# An antibody Fv against an AsnC/Lrp ligand-binding domain

The starting design is an antibody Fv that sits against an AsnC/Lrp transcription regulator ligand-binding domain protein from Chloroflexota, mainly through CDR-L1, CDR-L3 and CDR-H3. All structures and outcomes here are computed predictions, not measurements.

Target: MKAYVLVVANPGATKAVYAALSEVKGVTACHEVMGPYDIVAEIDVEDLADVPPILSDHIRTIPGVESTTSLVTFPE

Starting design: VH: EVQLLESGGGLVQPGGSLRLSCAASGFTSSDYMMHWVRQAPGKGLEWVSSIASDGSKTYYNYKVKGRFTISRDNSKNTLYLQMNSLRAEDTAVYYCARDDKYYIDIWGQGTMVTVSS VL: DIQMTQSPSSVSASVGDRVTITCRASQGISSLLAWYQQKPGKAPKLLIYAASSLQSGVPSRFSGSGSGTDFTLTISSLQPEDFATYYCQQDLLWPLTFGQGTRLEIK

In silico complex, binder last:
């Protein structure tokens, strides 16, 4: 099951936030992007119920994360 | 039948090098992340290294980073661990393991590496 | 790093007993926990994934529960073949980490 997390980082913090996201095993892709967000991360977990705790405990707590927006994929 | 078979273990002196191999059969290894996990005699399990299914990303325990190199040859269904600058604390049984995307589901039988003067 | 602490370190029990092994994570790991069985001289074998899901081919006497930081493996009626060491493992953060193991001895 996939979710995409759109991350806004504080000024100058994008590289540090990118590195910290890579420490999460379920983050299977992570890209710095141009536009209203700074980073797009792909989270792949067996159960989407695991995504909210991962966000609150391990992503939003990364120094330099200003906000996150989650996009959950529909089942195919 | 899904199987993993490690080889290349042996006795080596401190500072020496050894290359482990893991032959996969019964599945296409290029579909799976792979791991090396070790177990010192009489001790617990310790994760060593992992490699993405396409080989594009590698991960290392801090104790081995810079000394060990994980690699894969998907055309041969084979995983490798190049171990350099070996230390006594690297003495262990080394297991090859398959990750089903979420969890380690298949383990090999292990190969023993002994680092001793 | 997430530390995984198992208790007890060993347990001795009789055939037919209910056995409970616990695992505590140093940080919340949601349900991203697996349990492994390892018999002497053998490779580990997956028993439980996602904290509570039974791996195919594992007897139904094994069950797992918990979420967050506290997890339990239960064997409802101990059999002679269950003599082994049991490990929990968190699968949330690199480095992947295991509990120190619980040795189960059959009286």

Numbering is sequential along each chain. Antibody residues carry a VH or VL prefix, and unprefixed residues are the target's.

Target K25 forms salt bridges with VH D99 and VL D91, while the CDR-L3 backbone hydrogen-bonds to that of E23 and K25. To one side, VH Y102 lies against D44, V45 and E46. To the other, CDR-L1 follows the helical stretch from D50 to H58.

## VH Y102H

Besides its packing, VH Y102 hydrogen-bonds to D44 and the M1 backbone, and through its own backbone to K25. With histidine, predicted binding is weaker than at the start. The smaller ring bonds to the backbone of D44 and V45 but loses M1 and E46, suggesting that tyrosine's reach matters.

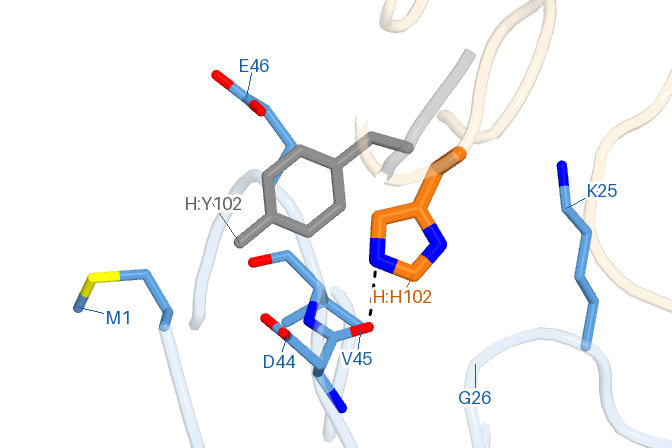
VH Y102H near M1, D44, V45 and E46, with the old side chain gray, the new one orange and target residues blue. The close-ups each come from a single predicted structure, whose polar contacts are dashed; the text counts only contacts that most of the models share.

## VL L93I

In CDR-L3, VL L93 rests against V24. Isoleucine is expected to reduce affinity sharply. The mutant has no reliable modelled pose, so contacts cannot explain the loss.

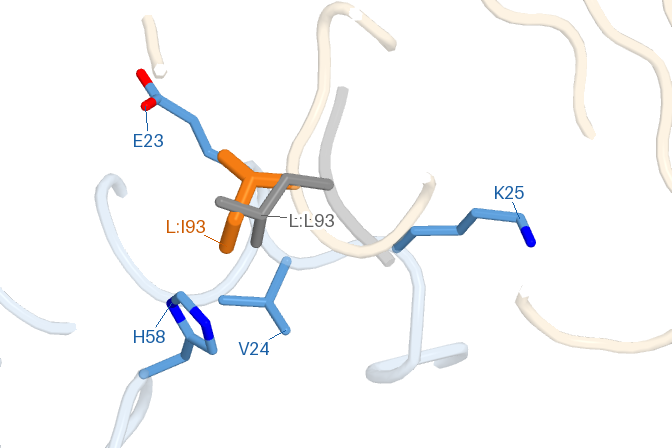
VL L93I beside target E23, V24, K25 and H58.

## VL D91S

VL D91 both touches K25 and pairs with its charge. The serine mutant is far less likely to bind, by the model. Its placement is uncertain, but removing one of the lysine's charge partners is a plausible cause.

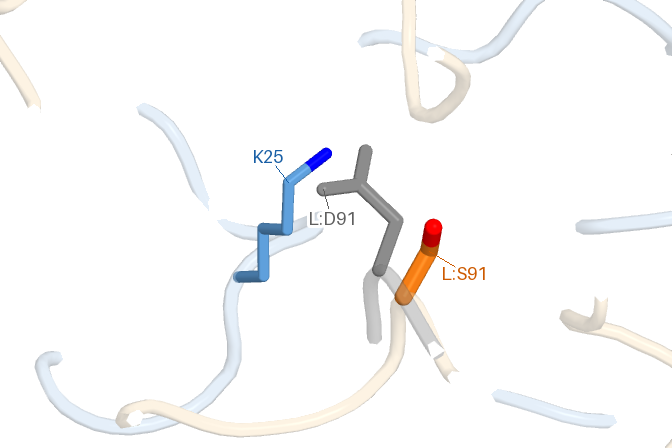
VL D91S with target K25.

## VL L93W

Tryptophan now replaces the leucine touching V24. This mutant is a much poorer predicted binder and cannot be placed with confidence. Since both an isomer and a larger ring fare badly, the position may depend on leucine's particular shape.

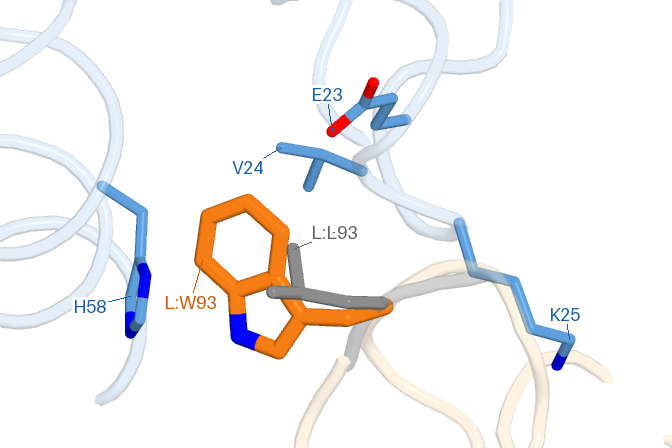
VL L93W, overlaid on the earlier pose, near target E23, V24, K25 and H58.

## VL S31W

VL S31 in CDR-L1 hydrogen-bonds to D50 through its backbone. Tryptophan is predicted to destabilize the complex. The ring meets I54 and the antibody shifts, bringing VH K101 against E46 while VH Y102 loses its hydrogen bonds to M1, K25 and D44. Accommodating the bulk seems to cost more than the new packing returns.

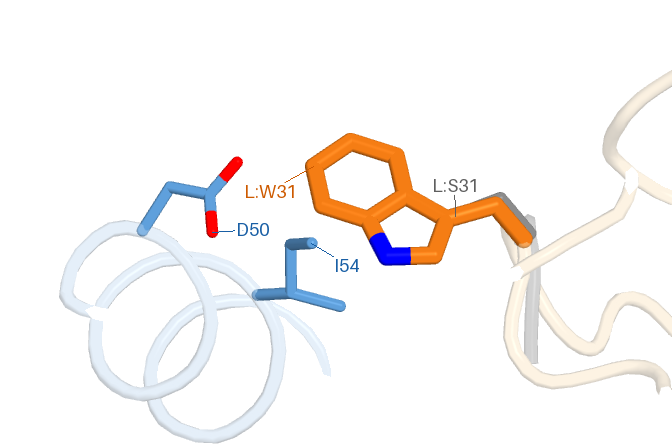
VL S31W near target D50 and I54, with the old binder overlaid on the new pose.

## VH A52S

VH A52 in CDR-H2 has no lasting contact with the target. Predicted binding is stronger with serine, and this mutant becomes the best design so far. Serine makes no steady contact either, so the interface does not explain the gain, though its hydroxyl might support the loop.

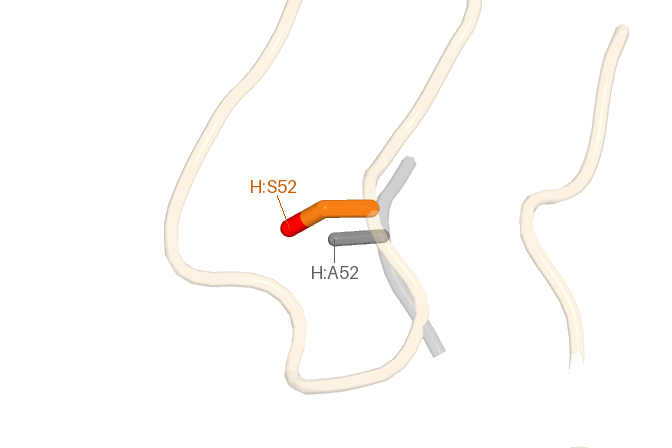
VH A52S, with no target residue close enough to draw.

## VL G28E

VL G28 in CDR-L1 makes a backbone hydrogen bond to H58. Against the best design so far, glutamate is expected to reduce affinity greatly. It finds no stable partner, and the pose shifts. VH K101 gains a salt bridge to E46, but VL Q27 leaves H58 and VH Y102 loses its bonds to M1 and D44. Repulsion from nearby D57 may be responsible.

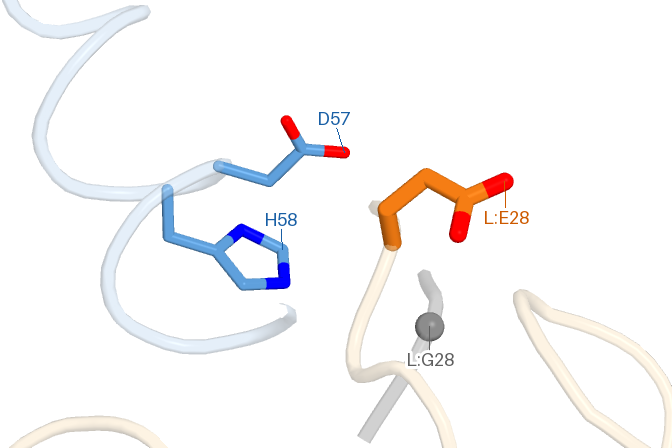
VL G28E near target D57 and H58.

## VH Y103K

VH Y103 in CDR-H3 only grazes K25 and E46. The lysine mutant is a poorer predicted binder. Lysine holds no target contact, and neighbouring VH Y102 trades its E46 packing and its bonds to M1 and D44 for a bond to the D44 backbone. The replaced ring probably helps position its neighbour.

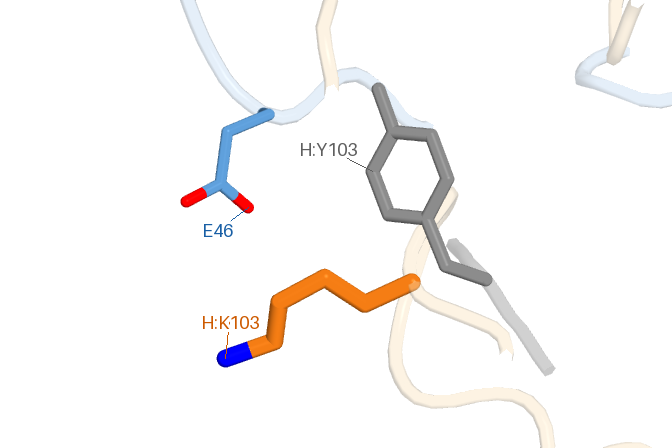
VH Y103K with target E46.

## VL G28R

Arginine replaces the glycine whose backbone bonds to H58. The mutation is predicted to stabilize the complex and joins VH A52S in the best design so far. Arginine keeps that bond, lies against D57 and forms a salt bridge with it. The contrast with glutamate points to charge complementarity as the reason.

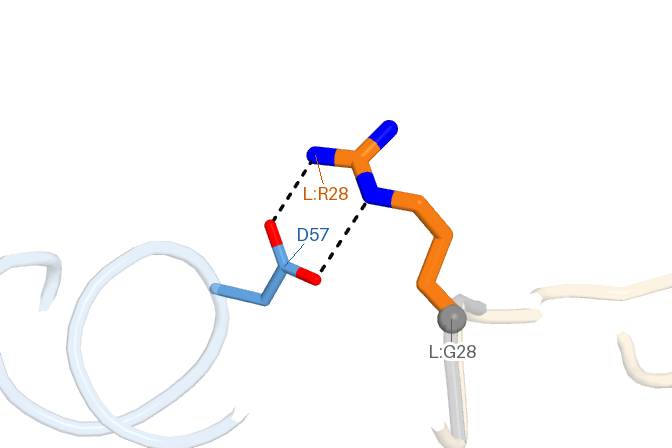
VL G28R with target D57.

## VL Y49H

The framework residue VL Y49 leans on E46. Histidine is expected to enhance affinity and is carried forward too. It hydrogen-bonds to E46, although VL L32 loses contact with I54. A well-placed polar ring may suit this carboxylate better than packing alone.

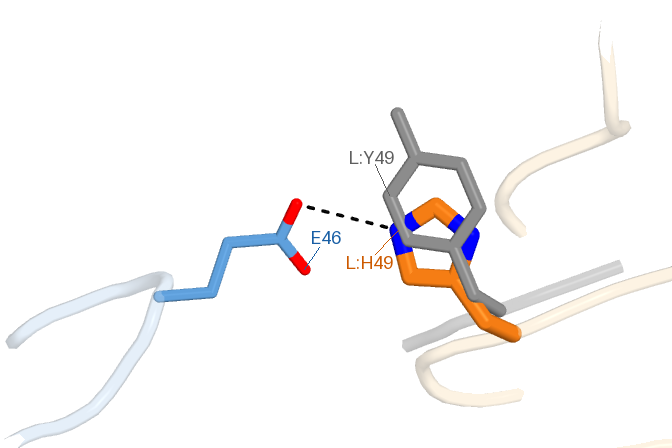
VL Y49H with target E46.

## VH D99W

VH D99 supplies the salt bridge from CDR-H3 to K25. With tryptophan, predicted binding is far weaker than for the best design so far. No dependable pose emerges, but lost charge and added bulk beside the lysine could both contribute.

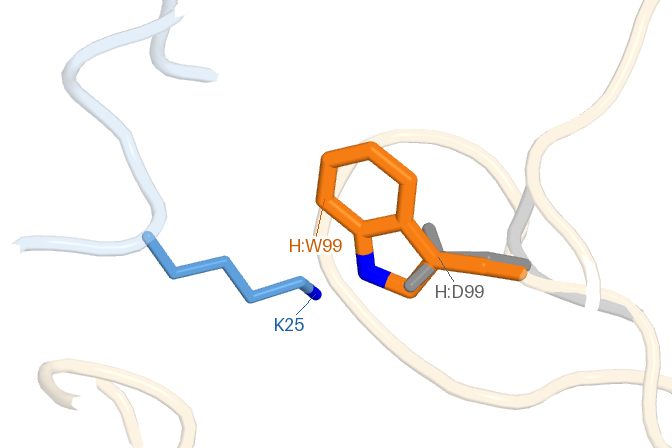
VH D99W, overlaid on the earlier pose, with target K25.

## VL L92G

VL L92 pairs its backbone with that of K25 and sets its side chain against I54 and H58. By the model, the glycine mutant is much less likely to bind. The backbone bond survives, but the packing disappears. CDR-L1 gains contacts at D57 and H58 while losing the VL R28 bond to H58 and contacts with D50. Leucine probably both covers a hydrophobic patch and keeps the loops in register.

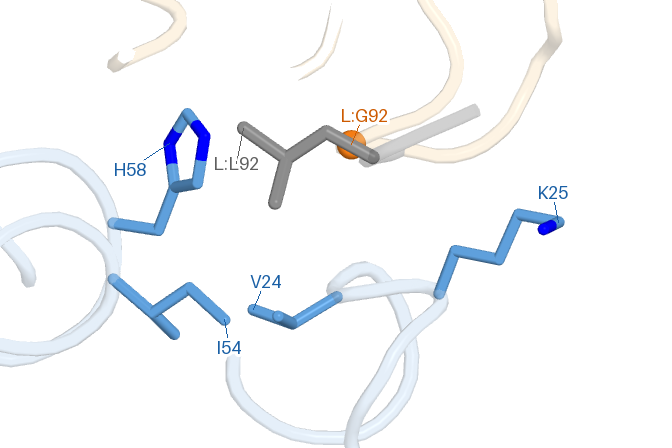
VL L92G among target V24, K25, I54 and H58.

## VL D91M

Methionine replaces the CDR-L3 aspartate paired with K25. This mutation is predicted to destabilize the complex severely. Methionine still touches K25 but forms no salt bridge, and VH Y102 rearranges, losing its M1 bond and D44 packing. Together with the serine mutant, this suggests that the position needs its negative charge.

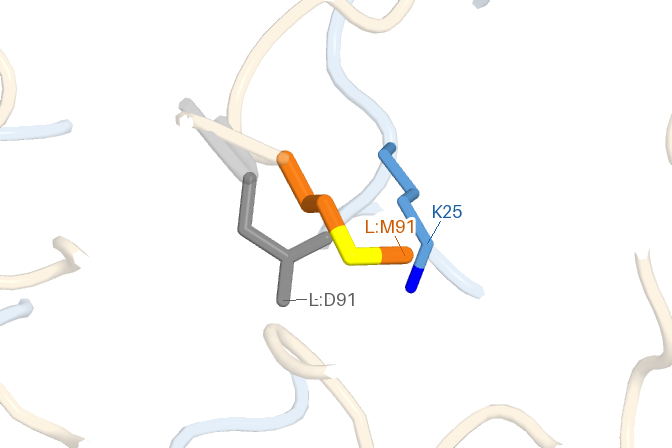
VL D91M with target K25.

## VH Y102D

In the best design so far, VH Y102 bonds to M1 and D44 and covers D44 through E46. Aspartate makes a poorer predicted binder. It touches V45 and bonds to the E46 backbone, but brings negative charge close to E46 and D50. As with histidine, tyrosine's reach is lost, here probably compounded by repulsion.

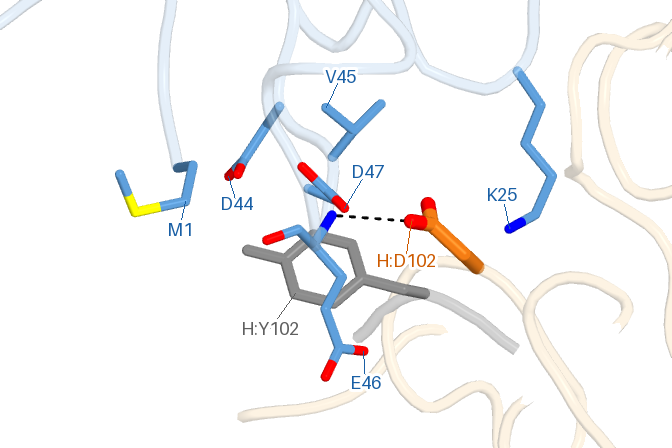
VH Y102D near target M1, D44, V45 and E46.

## VL L32I

VL L32 in CDR-L1 now rests against D50. Predicted binding is much weaker with isoleucine, which only brushes D50 and I54. CDR-H3 gains contacts around K25 and G26, but VH Y102 loses its M1 bond and D44 packing. Branching nearer the backbone may spoil a fit on which the adjacent loop depends.

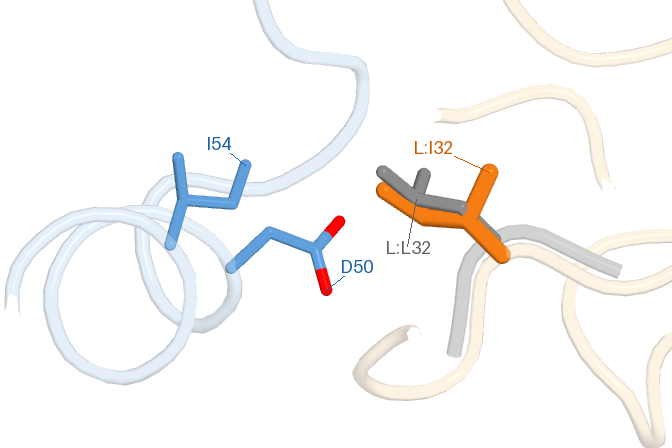
VL L32I near target D50 and I54.

## The final design: VH A52S, VL G28R and VL Y49H

The best design overall carries these three mutations. It is a far better predicted binder than the start, and its interface is modelled with confidence.

Final design: VH: EVQLLESGGGLVQPGGSLRLSCAASGFTSSDYMMHWVRQAPGKGLEWVSSISSDGSKTYYNYKVKGRFTISRDNSKNTLYLQMNSLRAEDTAVYYCARDDKYYIDIWGQGTMVTVSS VL: DIQMTQSPSSVSASVGDRVTITCRASQRISSLLAWYQQKPGKAPKLLIHAASSLQSGVPSRFSGSGSGTDFTLTISSLQPEDFATYYCQQDLLWPLTFGQGTRLEIK

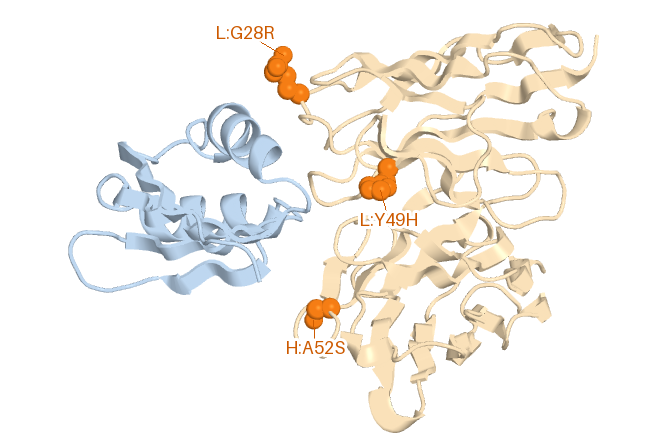
The final complex, with the target pale blue, the binder pale orange and the mutated side chains as orange spheres.

## What this target wants from a binder

The predictions favor aspartates at VH 99 and VL 91 around K25, with CDR-L3 pairing backbone to backbone alongside. The target's acidic residues call for different partners: tyrosine at VH 102 for D44, histidine at VL 49 for E46, and arginine at VL 28 for D57. Leucine is preferred over the alternatives tried at VL 32, 92 and 93. Serine at VH 52 and tyrosine at VH 103 appear to help indirectly.

The predictions disfavor removing either charge partner of K25, placing carboxylates near D57 or E46, and adding tryptophan at VL 31 or 93. Even leucine to isoleucine, usually a mild change, carries a large predicted cost at both positions tried.